The target is a DUF1653 domain-containing protein from Clostridium. Its binding site is a stretch of β-strands bordered by loops, and the binder is a helical minibinder of 85 residues.

Target sequence: MKRELIFPAIYKHFKHDESGTLNNYMYVAIGVAEVVDEFDARKYKGIKELGFFYETETSHRVRVLYNDENKLFIPMKNWTIGNGKYVVYKSLYDGMDYVRPYEMFISEIDKEKYPSIKQKYRFELIKN

Starting binder sequence: MSFKKFISFLIKILEEIVKLDKSEEYIKVLKKFKKAKENGSEDLDDIIEVLKSFNKAMKQFKKENPKSYKKINKFIKSLIKKAKQ

Co-folded model of the target and the binder:
């Protein structure tokens, strides 16, 4: 059973404080990027640069590219971040741009560590 | 349809900002977002551009209207609570 994300959409991080503005962290999830060999990315036609995003686990700044079908890529020359899928998102609060490993983004909250948190997932969709 | 929903959420916030500060800057940003919703462009560059405009407006509003910014955060909190029902 795999959770499916909706893009573009607004997600709320579980650590925000519903009573306070500093903890009202909202993010726009833009899509899912796959890490690709930089050489392979250079041969794709119609590639545009979306910008530079911070990878949350390593703090490395990575380039995010997309094509005319809105498919997202992270070109990798060295093994600065791990292979696989990353959720590309932007903070509505401070304007920072992030990529986070897909499995971490979709994961559930550890209810034993955070027993007072009502939210099931670390990031939950704000239905509008 | 998710693009229109995400833009509409941001439009509600911008409308509240304009109610609290009728400066031309905020009205222009609101108009930009309403046009983006009507156009429905799903080009990622367009999405990023509107998000940058939103962040700039929020930062400027917080700086120029710190007391009213607290009201915006209460308003956002109520939007999130309503969305969960």
């Amino acid at each position: 059973m795999k959770r499916e994300l909706i893009f573009p959409a607004i997600y709320k991080h579980f650590k925000h404080d519903e009573s306070g503005t500093l903890n009202n962290y909202m993010y726009v999830a833009i899509g899912v990027a796959e890490v690709v060999d930089e050489f392979d990315a250079r041969k794709y036609k119609g590639i545009k640069e979306l910008g530079f995003f911070y990878e949350t686990e390593t703090s490395h700044r990575v380039r995010v590219l997309y094509n005319d079908e809105n498919k997202l890529f992270i070109p990798m020359k060295n093994w600065t971040i791990g292979n696989g899928k990353y959720v590309v998102y932007k903070s509505l609060y401070d304007g920072m741009d992030y990529v986070r490993p897909y499995e971490m983004f979709i994961s559930e909250i550890d209810k034993e560590k955070y027993p007072s948190i009502k939210q099931k997932y670390r990031f939950e969709l704000i239905k509008n | 349809m998710s693009f229109k929903k995400f833009i509409s959420f941001l439009i509600k916030i911008l409308e509240e900002i304009v109610k609290l500060d009728k400066s031309e800057e905020y009205i222009k940003v609101l108009k930009k977002f309403k046009k983006a919703k009507e156009n429905g462009s799903e080009d990622l560059d367009d999405i990023i551009e509107v998000l940058k405009s939103f962040n700039k407006a929020m930062k400027q509003f917080k700086k120029e209207n710190p007391k009213s910014y607290k009201k915006i955060n209460k308003f956002i909190k109520s939007l999130i609570k309503k969305a969960k029902q």

At the start, binder helix 1 lies against target P8, I10 and V28 and reaches the terminal N128. Helix 3 runs from target Y66 and L50 to K90 and L92, while helix 4 meets target M26 and I126.

Every structure and binding outcome here comes from computation, with no experiment behind it. Each trial mutates the best design so far, called the template, and is compared with it. Mutations are always in the binder.

Trial 1. What happens with F9L in helix 1 and K84N near the binder's end?

Result: Predicted binding is greatly reduced. F9 rests against target I10, M26, I126 and N128, whereas K84 has no stable partner. The variant cannot be placed reliably on the target. Loss of the aromatic ring is the likelier cause, though this pair alone cannot establish that.

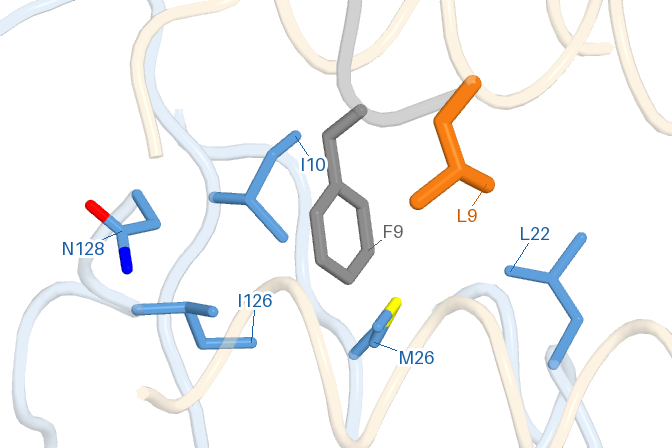
F9L near target I10, M26, I126 and N128, with the old side chain in gray, the new one in orange and target residues in blue. In every panel, a dashed line is a polar contact in that particular model; the text counts only contacts that most of the models share.

Trial 2. How does the design fare with N55S in helix 3 and N73L in helix 4?

Result: It comes out far behind in the prediction. N55 hydrogen-bonds to the backbone of target S91 and touches target G95, and N73 meets target T21. Serine may be too short to keep that bond, and leucine removes a polar group, but the variant's position is too uncertain to show which matters.

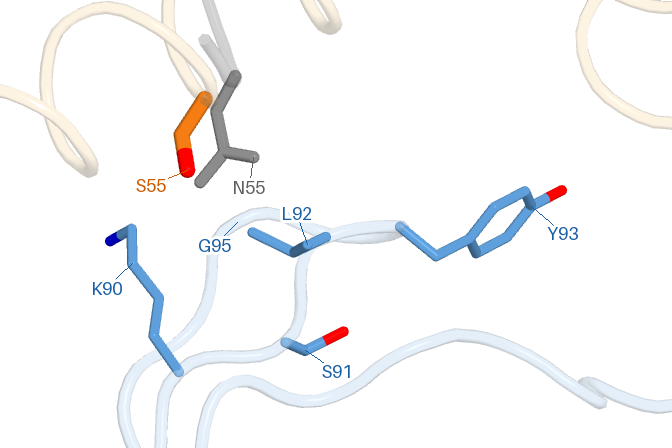
N55S beside target K90, S91, L92 and G95.

Trial 3. What follows from K52Q in helix 3 together with I76Y in helix 4?

Result: The pair is far inferior by the score. K52 only grazes target K90, while I76 sits against target M26. No dependable complex emerges. A bulky tyrosine could crowd the methionine, although the lost lysine charge may also contribute.

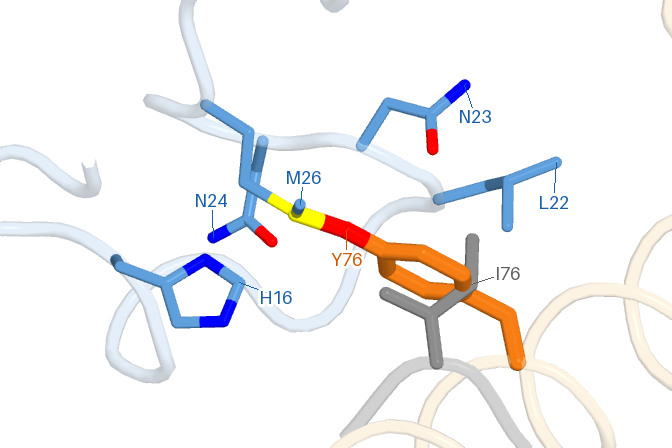
I76Y with target H16, L22 and M26.

Trial 4. What does F9L do alone?

Result: Predicted binding is sharply reduced, so this mutation suffices for a loss like that in trial 1. The binder again has no well-defined placement. Leucine is hydrophobic, but probably lacks the broad, flat surface with which phenylalanine spans target I10, M26, I126 and N128.

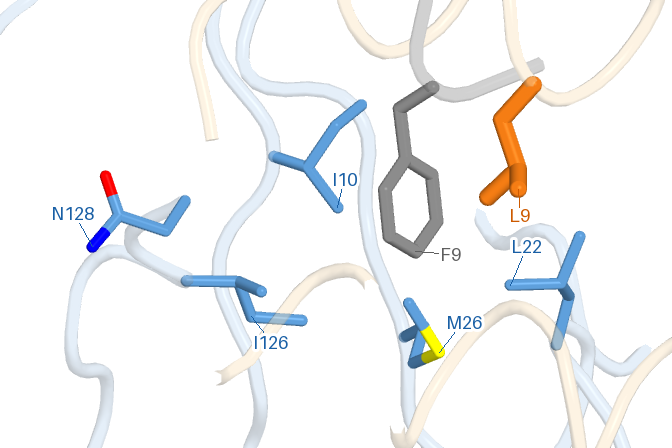
F9L among target I10, L22, M26, I126 and N128.

Trial 5. How does F9M, with a longer and more flexible chain than leucine, compare with the template?

Result: It falls far behind in the prediction. No trustworthy arrangement replaces the ring's contacts around target I10 and I126. Reach and hydrophobicity seem insufficient here, which suggests that the ring's shape and rigidity count.

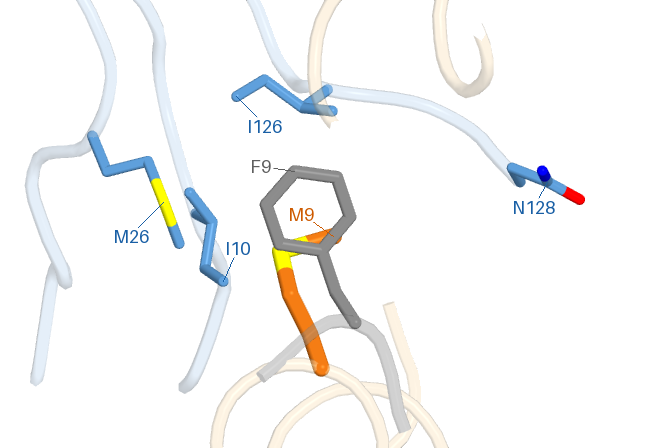
F9M facing target I10, M26, I126 and N128.

Trial 6. What is the effect of F54D in helix 3?

Result: There is a large reduction in predicted binding. F54 covers target L92, and with aspartate the model cannot settle on a complex. A short, charged side chain presumably gives up that nonpolar contact and is costly to shield from water beside a leucine.

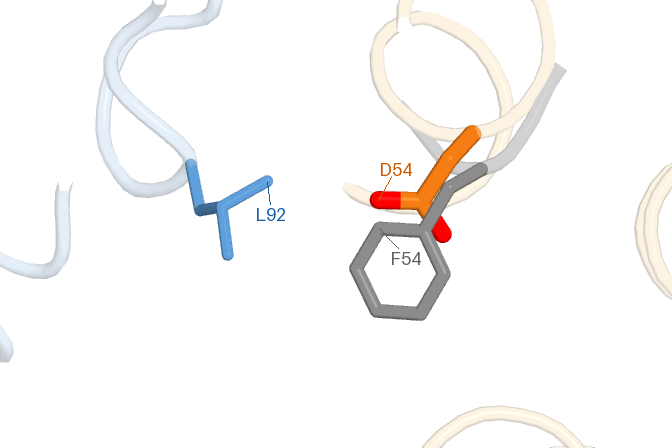
F54D next to target L92.

Trial 7. What happens when N55P is combined with K77N in helix 4?

Result: The variant is inferior by the score. P55 loses the asparagine's contacts with target S91 and G95, and position 77 has no lasting contact before or after. The binder shifts: M1 gains backbone hydrogen bonds to target I10 and I126, while S2 and F6 leave target P8 and F9 leaves target I10. Proline may distort helix 3, but its effect is not isolated.

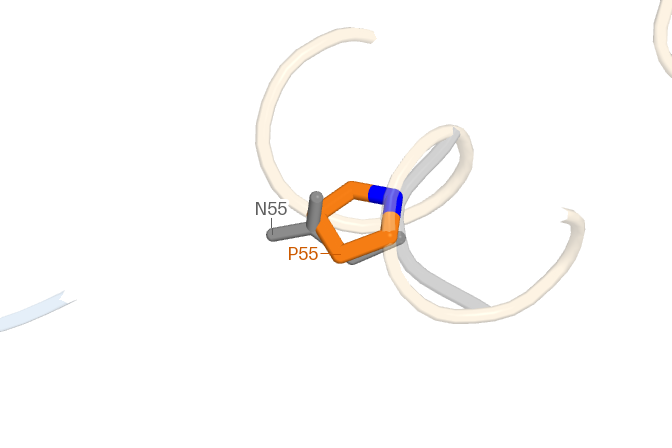
N55P with the old binder laid onto the new pose, and no target residue near enough to draw.

Trial 8. How does K12I in helix 1 perform?

Result: Predicted binding is much reduced. Binder K12 donates a hydrogen bond to target N128, which isoleucine's side chain cannot do, and the variant's location becomes uncertain. A long, positive side chain plausibly suits the target's polar C-terminal end.

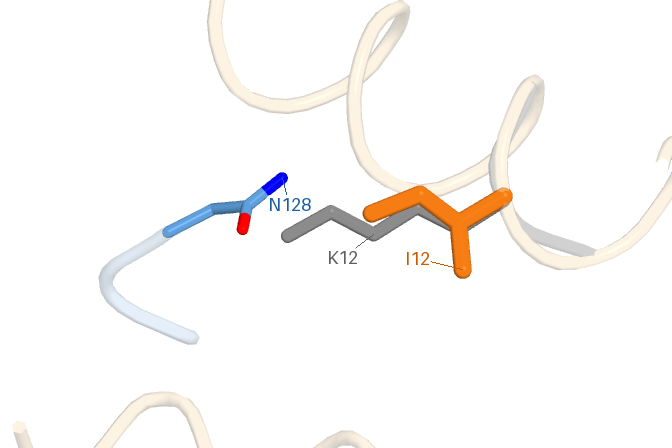
K12I near target N128, with the variant laid onto the earlier design's pose.

Trial 9. What comes of pairing F9L with A83L at the end of helix 4?

Result: This pair finishes far behind in the prediction. In the template, A83 touches target K127, beside the patch that F9 covers; the variant has no reliable fit. Because F9L alone does comparable harm, little can be learned about A83L.

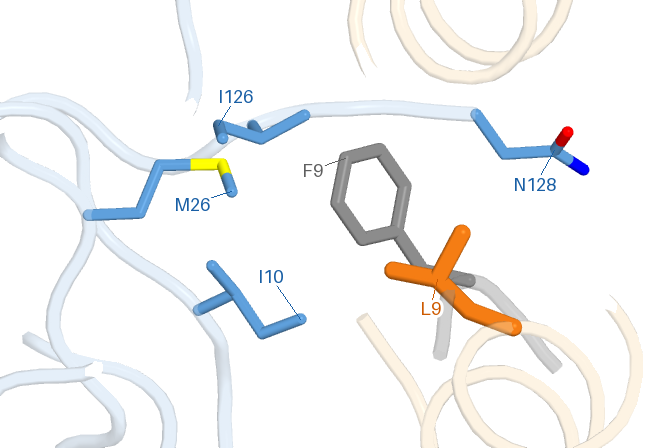
F9L with target I10, M26, I126 and N128.

Trial 10. What does I48V, which removes one carbon from a helix 3 side chain, do?

Result: Predicted binding is reduced. Isoleucine reaches both target I30 and L50, but valine keeps only L50. The shorter side chain probably leaves this hydrophobic patch less well filled.

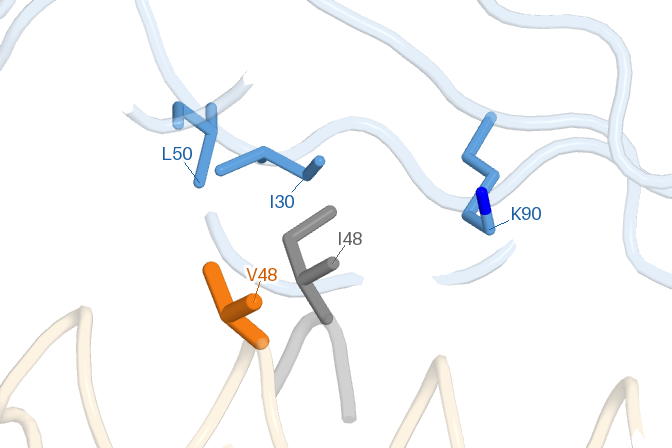
I48V beside target I30, L50 and K90.

Trial 11. Where does K77Q stand against the template?

Result: Predicted binding is essentially unchanged, and the mutation is not kept. Lysine has no consistent partner, and glutamine merely brushes target H16, D17 and E18. Such glancing contacts apparently add little.

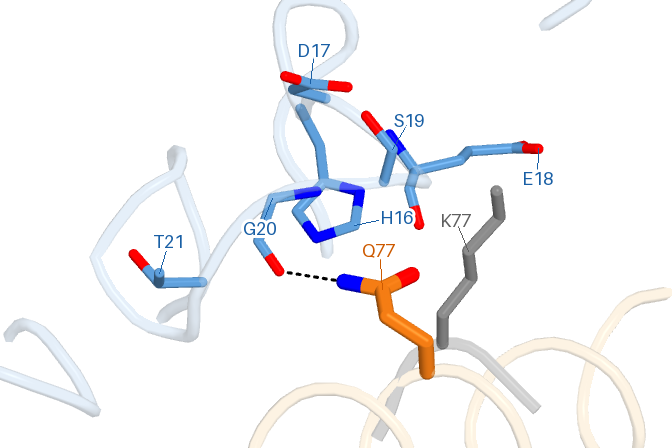
K77Q by the target loop from H16 to T21.

Trial 12. What is the outcome of L10F in helix 1?

Result: The two designs are about level by the score, so the template stays. Phenylalanine touches target I10 and L92 just as leucine does. Nearby, K5 gains contact with target N128 and F6 with target A9, but S2 loses its bond to target P8 and F9 parts from target I126 and N128. These changes may offset each other.

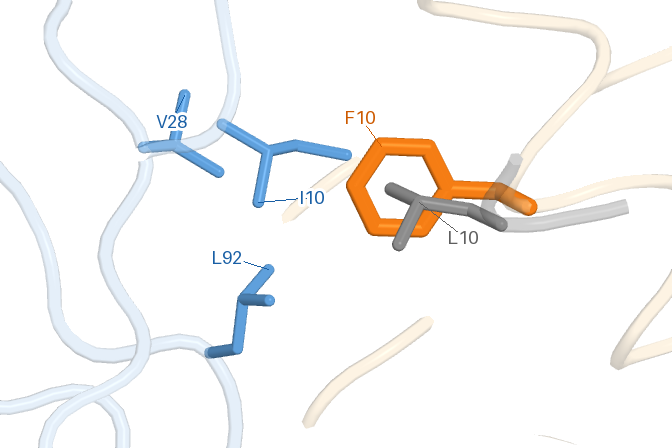
L10F among target I10, V28 and L92.

Trial 13. How do F9G and the helix 4 mutation Y69F fare together?

Result: They leave the design far inferior by the score. Glycine removes the whole side chain that meets target I10, M26, I126 and N128, and it tends to loosen helices. Y69 only skims target Y93. The variant has no credible placement, and the earlier position 9 results point to F9G as the probable cause.

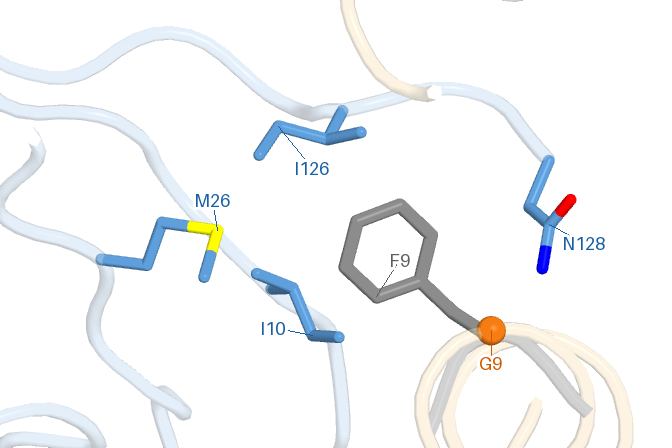
F9G near target I10, M26, I126 and N128, with the variant laid onto the earlier design's pose.

Trial 14. What does F3W do near the start of helix 1?

Result: Predicted binding is strongly reduced. F3 lies against target P8, a common pairing of an aromatic ring with proline. Tryptophan's larger double ring may not fit, but the modelled complex is too uncertain to confirm a clash.

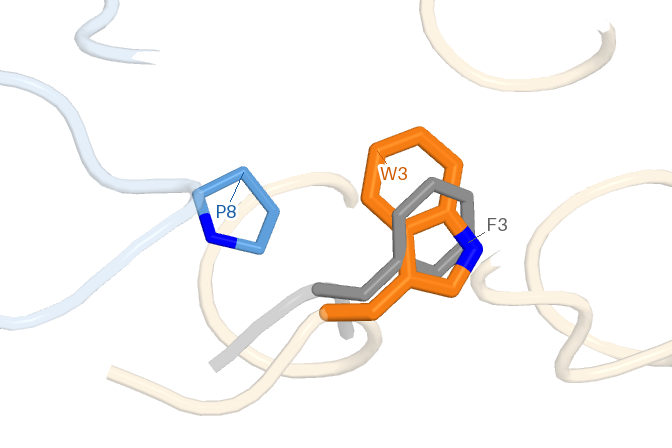
F3W beside target P8.

Trial 15. What happens with F3Y and K77D together?

Result: Predicted binding is improved, and both mutations enter the template. Y3 preserves the contact with target P8, while D77 lightly touches target H16 and G20, where lysine had no steady contact. Aspartate may suit the histidine's surroundings better, but these small contact changes do not clearly explain the gain, and neither mutation is tested alone.

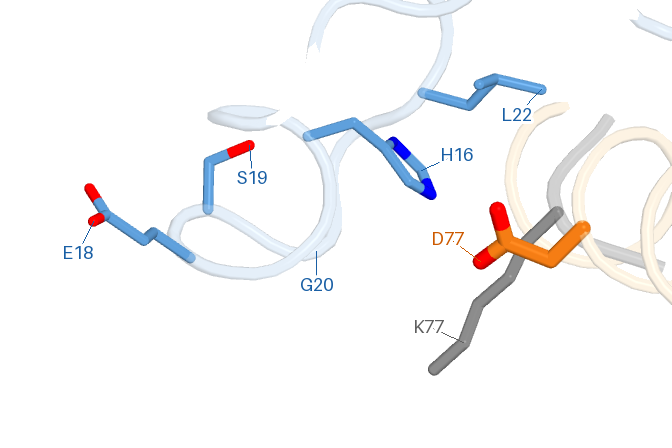
K77D near target H16, E18, G20 and L22.

Trial 16. What follows when Y3F restores the original ring and L10A is added?

Result: The variant comes out behind in the prediction. Alanine loses the contacts of binder L10 with target I10 and L92. F3 still touches target P8 and adds a backbone hydrogen bond to it, and M1 bonds to the backbone of target I10 and I126. Meanwhile, S2 and F6 lose target P8, and K5 loses its bond to target N128. Reduced packing at position 10 is a plausible cause, though the reversal may share in it.

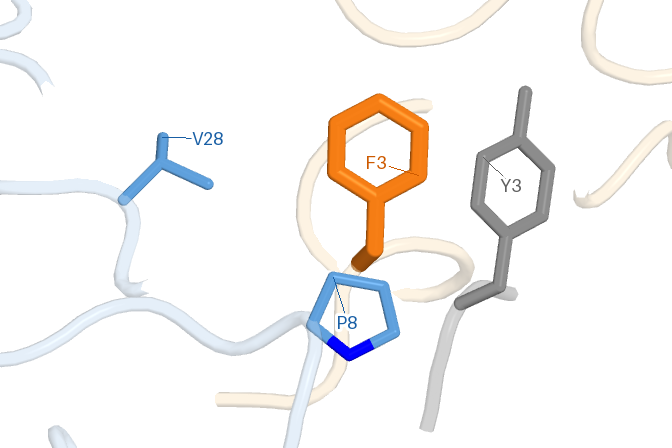
Y3F with target P8 and V28.

Trial 17. How does L51E in the middle of helix 3 compare?

Result: It is far superior by the score and becomes the template. Like leucine, glutamate lies against target V28 and K90. Its methylene groups may preserve packing while its charge complements the lysine, although no salt bridge appears between them.

Elsewhere, D45 gains packing and a salt bridge with target K48, and L44 gains a backbone hydrogen bond to target N70. S2 and Y3 lose their contacts with target P8, as does L10 with target I10. The benefit may therefore come partly from a better seating of helix 3.

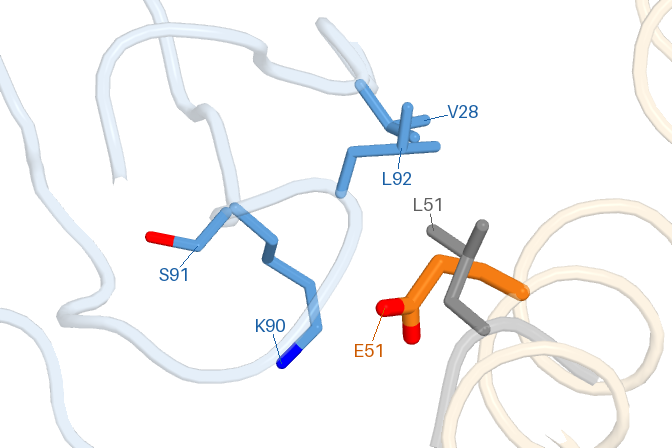
L51E among target V28, K90, S91 and L92.

Trial 18. On this template, what is the effect of F9L with I72A in helix 4?

Result: Predicted binding is reduced, and neither mutation is kept. L9 holds on to target I10 and I126 but loses target N128. Position 72 has no persistent target contact in either form. This fits a preference for phenylalanine at position 9, though I72A could also affect the binder's own fold.

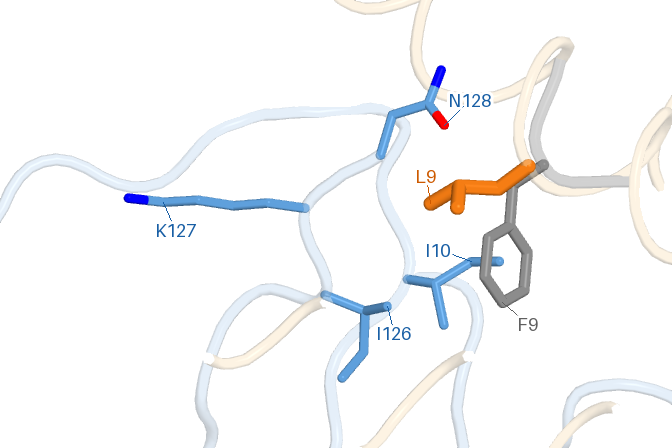
F9L beside target I10, I126, K127 and N128.

The best design overall is that of trial 17. It carries F3Y, L51E and K77D, has a confidently modelled interface, and comes out far ahead of the start in the prediction.

Final binder sequence: MSYKKFISFLIKILEEIVKLDKSEEYIKVLKKFKKAKENGSEDLDDIIEVEKSFNKAMKQFKKENPKSYKKINKFIDSLIKKAKQ

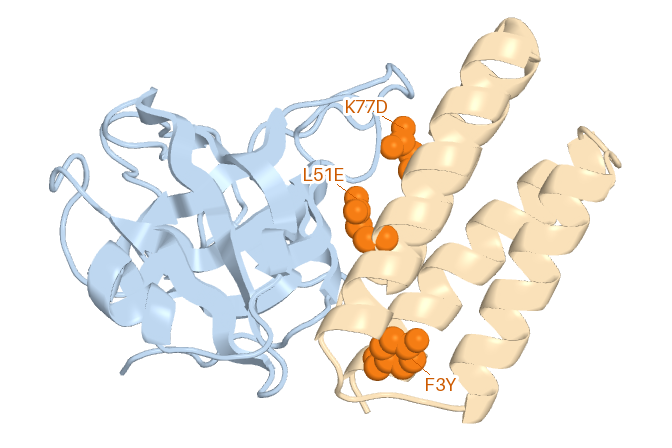
The whole final complex, with the target in pale blue, the binder in pale orange and the side chains changed by F3Y, L51E and K77D as orange spheres.

For this target, the predictions favor a closely fitted hydrophobic center with polar partners around it. In helix 1, F6 covers target P8, A9, I10 and V28, and F9 meets target I10, I126 and N128. Phenylalanine is preferred to every replacement tried at position 9. In helix 3, isoleucine is favored over valine at position 48, against target L50, and phenylalanine over aspartate at position 54, against target L92.

The clearest predicted gain comes from glutamate at position 51, beside target V28 and K90. The final model also pairs D45 with target K48, K62 with target D94, and D77 with target H16. Positions 45 and 62 are untested, however, and D77 is supported only together with Y3.

The predictions argue against shrinking the hydrophobic contacts at positions 9 and 48, putting aspartate at 54 or tryptophan at 3, and exchanging binder K12 for isoleucine. Replacing N55, or introducing L10A or I76Y, also looks unfavorable, though only paired mutations support that. Charge appears to depend on its neighbors: an acidic side chain is favored beside target K90 and disfavored against target L92.